# A minibinder against a Sulfolobaceae LmbE family protein

The target is an LmbE family protein from Sulfolobaceae: MQKSSCMRRVLIVAPHPDDETLCCGGTIQIFKEKGYKISVIIVTDGRYGSPDDKLKGSSELIEIRRQEALRATKILGIDEVKFLNFEDSKVSEEDAENALAEFLRENDVVFSPIPFDNHPDHANIGKAVEKLYPNAYFYLIWGNTQVNWREVKFDIRKYKESKLRAINQYISQIGGLPLERFTGDYEVFWTKG

The starting design is a 63-residue minibinder: MKIKTMNLKEAIEFIKGLSDKEQAEFYKKLKKENREAYLKMLKYLVPGKTPEEVKEIVKKYKQ

Co-folded model of the target and the binder:
């Protein structure tokens, strides 16, 4: 039997640490089993993602969330993680375009926040990716879909336990994640192609 | 076992041997019921610490 020599690449674009696991924790593992190299770019540092006044906006929370992401992505089998270190809530569409353009061109499959996500960071990053890589698979974290794009579902039942283990690495986010939306049998994306 | 009054040393000992799921449930309770211990666990021990770093922190709090 002839072995394929082609190494194909998947990029997950995540606005904050945890988005890559919530949206794509099962789908990542599907592509990994198909022989793809999996890369994640985490765009912002997530520093405002806590209601606690000793953590919110702190350099300590930035480091905590970085370490949580490193543990979660290791569980999921992600091959490469890059942190772009934009300040949470401060990334513009132009910033995202400039930072992501080179990485988008290097990948055969891209997963991105949908441009119509209710969170401004998600929306701005999504708009940049839609412009530069229109055939990405787009995911929704916050709000409701308002697109007539093609819906694509991935059956992740085989990977639900490992996805949950990865979600559980985000200790700083405990009790604040909408887990019922992200622990189901399928991961859902929208695509223009 | 009293989550509301656990210090850092007790919290470290409690999570030893727990699965990832069990630890997540513990941290959820700790966050709700013992904010000080929760913050200390986040800052000093769980994310990114080596076993040796954990041992040194525990030694410091045994006094």
């Amino acid at each position: 039997m002839q072995k394929s020599s082609c190494m194909r690449r998947v990029l997950i674009v995540a606005p904050h640490p945890d988005d890559e696991t919530l949206c794509c924790g099962g789908t990542i593992q599907i592509f990994k089993e198909k022989g793809y190299k999996i890369s994640v770019i985490i765009v912002t540092d997530g520093r405002y993602g806590s209601p606690d006044d000793k953590l919110k906006g702190s350099s300590e929370l930035i480091e905590i969330r970085r370490q949580e992401a490193l543990r979660a992505t290791k569980i999921l089998g992600i091959d490469e993680v890059k942190f772009l270190n934009f300040e949470d809530s401060k990334v513009s569409e132009e910033d995202a375009e400039n930072a992501l353009a080179e990485f988008l061109r290097e990948n055969d499959v891209v997963f991105s926040p949908i441009p119509f996500d209710n969170h401004p960071d998600h929306a701005n990053i999504g708009k940049a990716v839609e412009k530069l890589y229109p055939n990405a698979y787009f995911y929704l974290i916050w709000g409701n879909t308002q697109v007539n794009w093609r819906e694509v579902k991935f059956d992740i039942r085989k990977y639900k336990e490992s996805k949950l283990r990865a979600i559980n690495q985000y200790i700083s986010q405990i009790g604040g994640l909408p887990l019922e939306r992200f622990t189901g049998d399928y991961e859902v994306f929208w695509t223009k192609g | 076992m009293k989550i509301k009054t656990m210090n850092l040393k007790e919290a470290i000992e409690f999570i030893k041997g727990l699965s990832d799921k069990e630890q997540a449930e513990f941290y959820k309770k700790l966050k709700k019921e013992n904010r000080e211990a929760y913050l200390k666990m986040l800052k000093y021990l769980v994310p990114g610490k080596t076993p040796e770093e954990v041992k040194e922190i525990v030694k410091k709090y045994k006094q």

The site combines helices and loops. The target offers hydrophobic side chains at L55, I64, I171 and I174, among polar and charged residues that include D52, E60, E63, Q67, R165, N168 and S172.

From helix 2 of the starting binder, D20 forms a salt bridge with target R165, while A24, Y27 and K28 rest against target N168, I171 and I174 respectively, and K31 hydrogen-bonds to the backbone of I174. From helix 3, R35 pairs with target D52, Y38 hydrogen-bonds to the backbone of target I171, and L39, L42 and K43 lie along the target surface. Binder P47 meets target Q67 from the loop that follows.

All structures and effects described here come from computational prediction, and none has been measured.

## Helix 3, its loop and the salt bridge to target R165

Trial 1, L39A/P47S, is predicted to reduce affinity sharply. Binder L39 starts out against target L55, and P47 against target Q67, but the variant cannot be placed on the target with confidence. Alanine removes much of the leucine's nonpolar surface, and serine lifts the backbone restraint of proline. Either could be responsible.

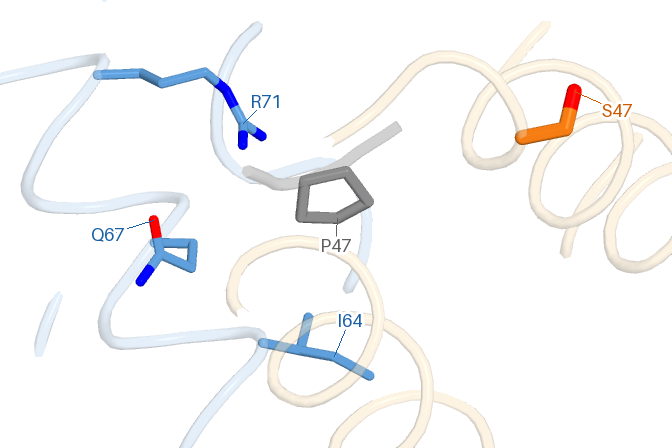
P47S near target I64, Q67 and R71, with the variant laid onto the earlier pose and the old side chain in gray, the new one in orange and target residues in blue. The close-ups each come from a single predicted structure, whose polar contacts are dashed; a bond that most other predictions lack is treated as absent in the text.

In trial 2, the variant D20E gives a predicted loss of affinity. The aspartate on binder helix 2 pairs with target R165, and with glutamate no reliable binding mode emerges. Since the charge is the same, I suspect the extra methylene puts the carboxylate in a less useful place.

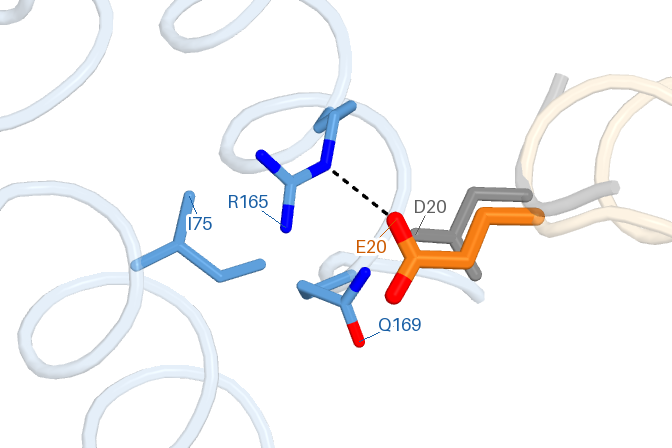
D20E with target I75, R165 and Q169.

Once L42Y/K43H is made in trial 3, binding is expected to fall far below that of the best design so far. Binder L42 sits against target I64, I171 and S172, while its neighbour K43 lies along target E60 and forms a salt bridge with it. The variant's position is uncertain. Tyrosine may be too bulky for the leucine's place, and a mostly neutral histidine would replace the charge poorly, but the effects cannot be separated.

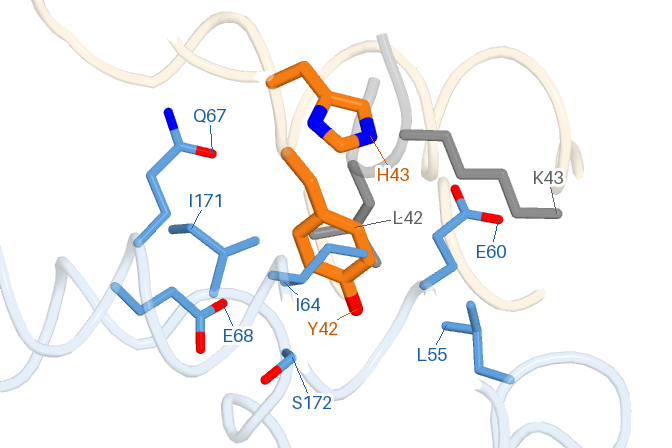
L42Y/K43H with target E60, I64, I171 and S172 among the surrounding residues.

When L42E is introduced alone in trial 4, predicted binding is greatly weakened. There is no dependable complex to inspect, but the leucine's surroundings suggest a reason. A carboxylate beside target I64 and I171 would have to shed water with little compensation, and target E68 nearby carries the same charge.

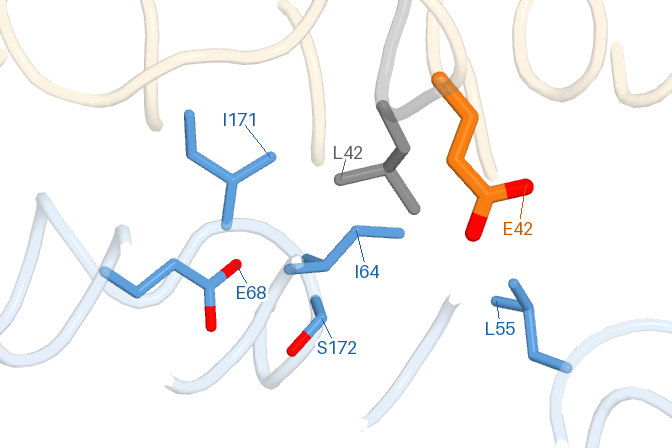
L42E, laid onto the earlier pose, with target I64, E68, I171 and S172.

Trial 5 tries P47W, and modelled binding drops. The proline in the binder's loop touches target Q67, whereas the tryptophan variant has no well-defined placement. The large ring may not fit here, or the loop may depend on proline for its shape.

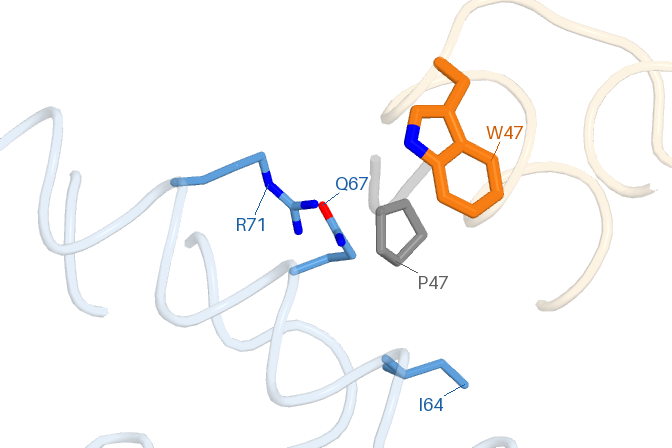
P47W, laid onto the earlier pose, near target I64, Q67 and R71.

## Across the faces of helices 2 and 3

Under K21A/K31T, in trial 6, predicted affinity moves steeply downward. On binder helix 2, K21 only grazes target N168, while K31 donates a hydrogen bond to the backbone of target I174. Threonine is probably too short to make that bond, and its branched side chain is less suited to a helix. Still, the variant gives no trustworthy contacts, and K21A may share the cost.

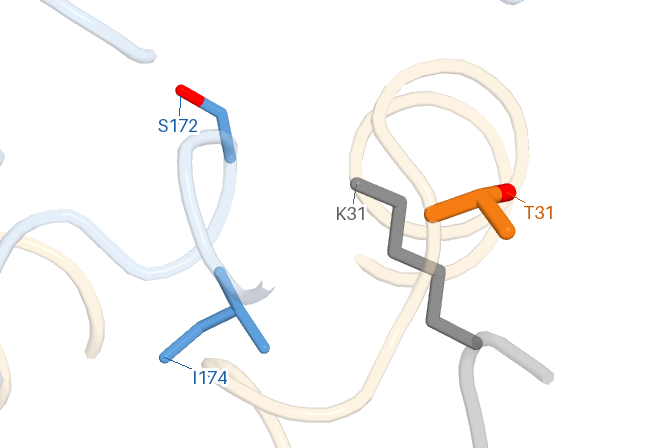
K31T, laid onto the earlier pose, with target S172 and I174.

Trial 7, L39I/K43N, is computed to be strongly affinity-reducing. The original helix 3 residues contact target L55 and E60 respectively, and where their replacements would sit is unresolved. Isoleucine keeps the leucine's hydrophobicity but changes its shape, while asparagine gives up both the reach and the charge of lysine. Either change could matter.

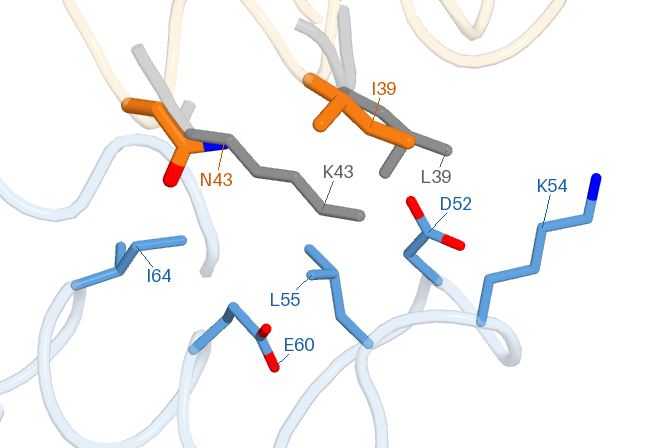
L39I/K43N with target D52, K54, L55, E60 and I64.

The variant in trial 8, A24W/Y38L, brings a predicted loss of affinity. Binder A24 lies against target N168, and Y38 hydrogen-bonds to the backbone of target I171. No convincing complex is found after the mutations. Tryptophan could crowd a spot that suits a methyl group, and leucine has no hydroxyl with which to make the tyrosine's bond.

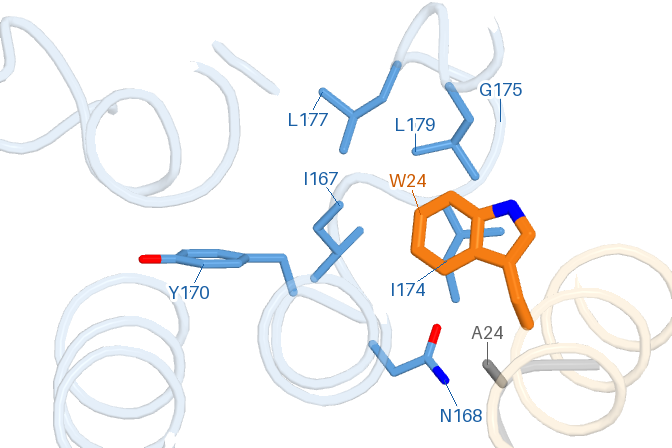
A24W with target I167, N168, Y170 and I174 among the surrounding residues.

With D20W/L42F in place for trial 9, binding is expected to decrease greatly relative to the best design so far. Tryptophan cannot keep the salt bridge from binder position 20 to target R165, and phenylalanine puts a rigid ring where leucine meets target I64, I171 and S172. The variant is not confidently docked, and I cannot apportion the loss.

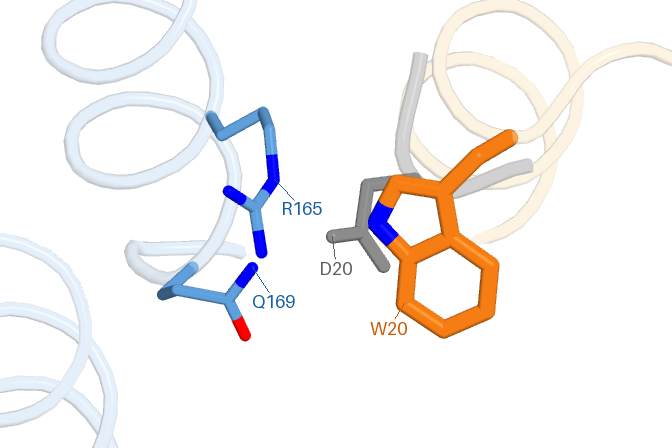
D20W, laid onto the earlier pose, with target R165 and Q169.

When trial 10 introduces K21S/L42A, modelled binding is much weaker. Binder K21 has only its glancing contact with target N168 to lose, whereas trimming L42 to alanine would probably leave a gap beside target I64 and I171. That makes L42A the likelier cause, though the mutations come together and the variant's placement is unclear.

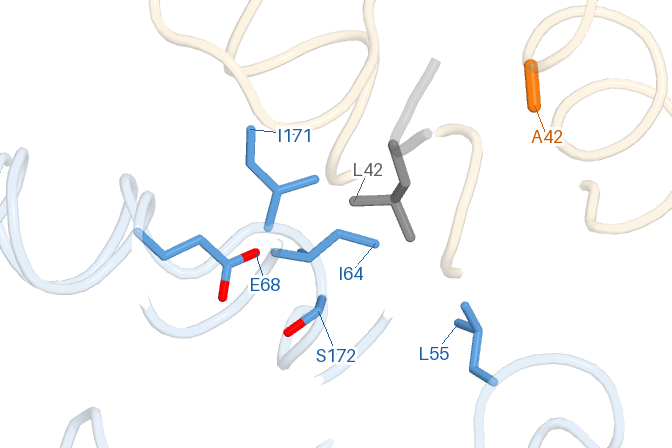
L42A, laid onto the earlier pose, with target L55, I64, I171 and S172.

## The surface around target E60 and I64

Trial 11 tries K43Y, still on the starting design, and predicted binding rises substantially. The lysine on binder helix 3 forms a salt bridge with target E60. Tyrosine gives that up, but stays against E60 and also reaches target I64. My inference is that covering the isoleucine is worth more than an ion pair that must compete with water. Histidine and asparagine offer less nonpolar surface, although neither has been tested alone here.

The binder also shifts. Its Y27 gains contact with target I174, and its L39 loses its packing against target L55. Binder D20 now touches target L164 and comes near the like charge of target E161, so the gain probably reflects a balance of changes across the interface. K43Y is carried forward in the best design so far.

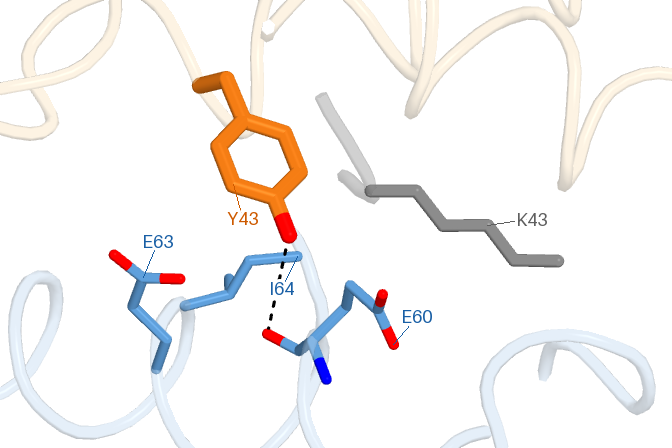
K43Y with target E60, E63 and I64, the old binder laid onto the new pose.

In trial 12, the variant Y43L/K49R yields a predicted gain in affinity. Leucine at binder position 43 keeps the contact with target I64 and lets go of E60. In the binder's loop, K49 has a salt bridge to target E63, whereas R49 merely brushes E60. Elsewhere, binder V46 settles against target I64, and I57 on helix 4 against target E60.

Again a salt bridge is given up and packing is added around target I64, which fits a preference for nonpolar contact there. Neither mutation can take the credit alone, and both are carried forward as the base for what follows.

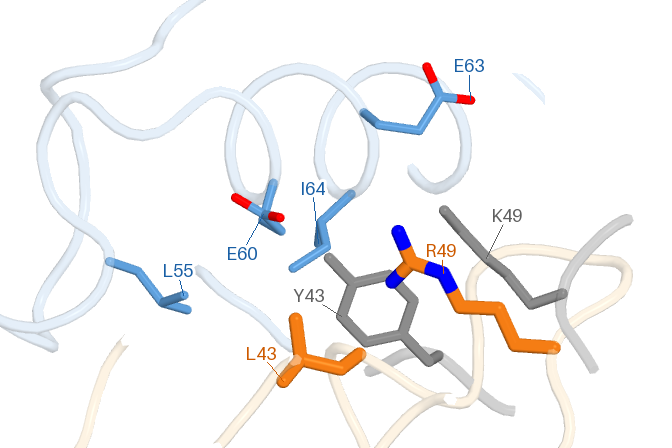
Y43L/K49R with target L55, E60, E63 and I64.

Once K60L is made in trial 13, binding is expected to decrease sharply from the best design so far. Binder K60, on helix 4, makes only marginal contact with target E60, and the leucine variant has no reliable placement. So light a contact does not explain so large a loss. The lysine's charge might help near this acidic surface, but that is conjecture.

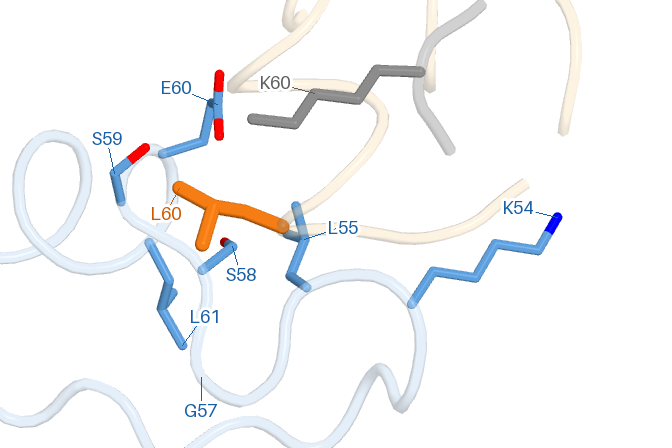
Binder K60L, laid onto the earlier pose, near target K54, L55, S58 and E60.

## Contacts with target D52, I171 and R165

Under L39S, in trial 14, computed affinity moves far downward. By now binder L39 scarcely reaches target L55, and the serine makes a new hydrogen bond to target D52. However, binder R35 loses its salt bridge to D52 and bonds to the backbone of target P51, which binder Y38 now also touches. The new contacts apparently do not repay the lost ion pair. Leucine may also support helix 3 better than serine does.

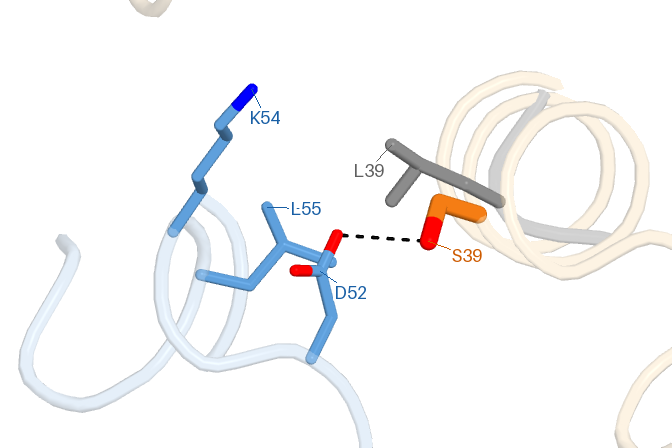
L39S with target D52, K54 and L55.

Trial 15, L42S, is predicted to lower affinity by a wide margin. Binder L42 still sits against target I64, I171 and S172, and with serine there the binding mode becomes uncertain. A small polar group presumably cannot cover the isoleucines. Taken with L42E, this suggests that the position needs the leucine's nonpolar bulk, and that avoiding a charge is not enough.

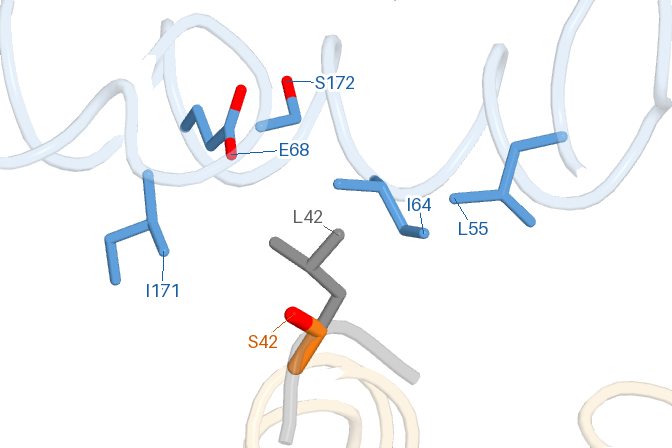
L42S, laid onto the earlier pose, with target L55, I64, I171 and S172.

When D20E/L45R is introduced in trial 16, predicted binding is severely weakened. Binder D20 rests against target R165 in a salt bridge, but E20 has no consistent partner. Binder L45 lightly touches target R71 and I171, whereas R45 lies against target E180 and pairs with its charge. That new salt bridge belongs to a different pose, so it cannot be read as an addition to the existing interface.

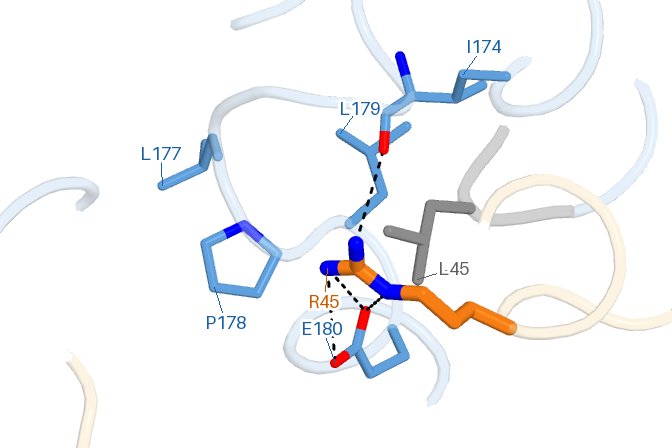
L45R with target I174, L177, P178, L179 and E180, the old binder laid onto the new pose.

Trial 17 tries D20E alone on the best design so far, and modelled binding drops steeply. The aspartate pairs with target R165, while the glutamate variant again cannot be positioned reliably. The same mutation has now lost in two backgrounds, which supports the idea that side-chain length matters here as well as charge.

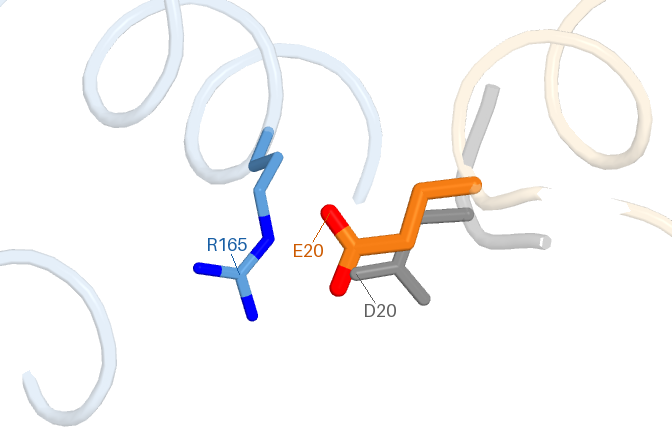
D20E, laid onto the earlier pose, with target R165.

Under L42F/Y61I, in trial 18, predicted affinity falls a long way. Binder position 42 leaves target I64, I171 and S172, and the phenylalanine lies against target L164, I167, N168, L179 and T183. On binder helix 4, Y61 contacts target K54 and hydrogen-bonds to E60, whereas I61 ends up against target I174. The binder has taken a different pose, perhaps because the ring fits poorly at the original spot, or because the tyrosine's contacts are gone.

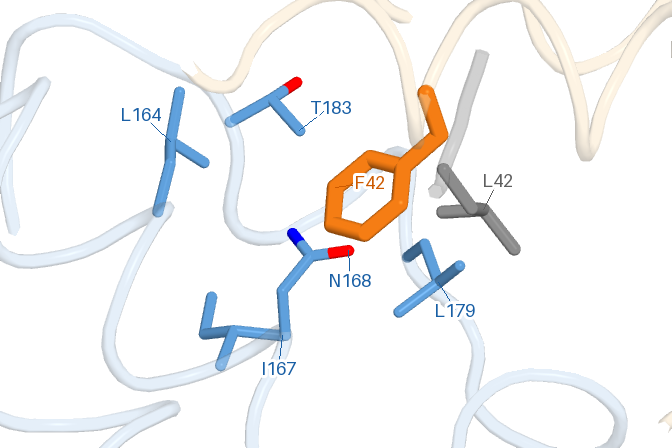
L42F with target L164, I167, N168, L179 and T183, the old binder laid onto the new pose.

## The interface as a whole

The overall best design comes from trial 12: MKIKTMNLKEAIEFIKGLSDKEQAEFYKKLKKENREAYLKMLLYLVPGRTPEEVKEIVKKYKQ

It differs from the start by K43L/K49R. Its predicted binding is far better, and its interface is modelled with confidence.

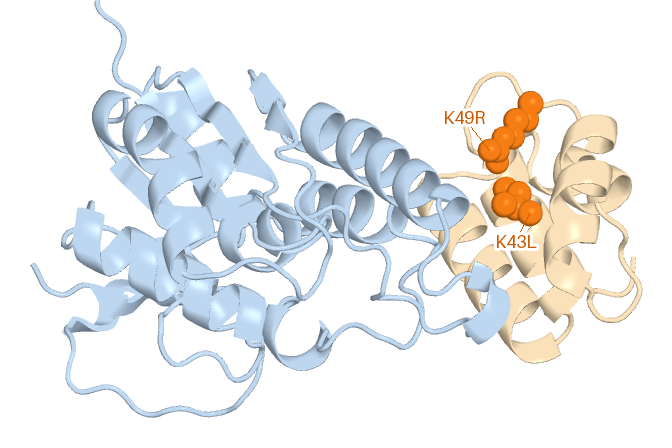
The whole final complex, with the target in pale blue, the binder in pale orange and the side chains changed by K43L/K49R as orange spheres.

The predictions favor a binder that covers target I64 and I171 with well-fitted nonpolar side chains. Leucine is preferred at binder position 42, where glutamate and serine lose heavily alone, and alanine, phenylalanine and tyrosine lose in double mutants. At position 43, tyrosine or leucine reaching target I64 is favored over lysine, although leucine is tested only alongside R49. Binder V46 and P47 extend this surface toward target Q67, while I57 and Y61 meet target E60.

Around that patch, the predictions favor keeping a short acidic side chain, D20, against target R165. The best design also retains the salt bridge from binder R35 to target D52, the packing of Y27 and K28 against target I174, and hydrogen bonds from K31 and Y38 to the target backbone, though none of these residues is tested alone.

The changes to avoid, on these predictions, are polar residues at binder position 42, a longer acid at 20 and tryptophan in place of P47. Lightly contacting residues also deserve care, since L39S and K60L each carry a large predicted cost. A new hydrogen bond or salt bridge should be weighed against the contacts it displaces and any change in the binder's pose.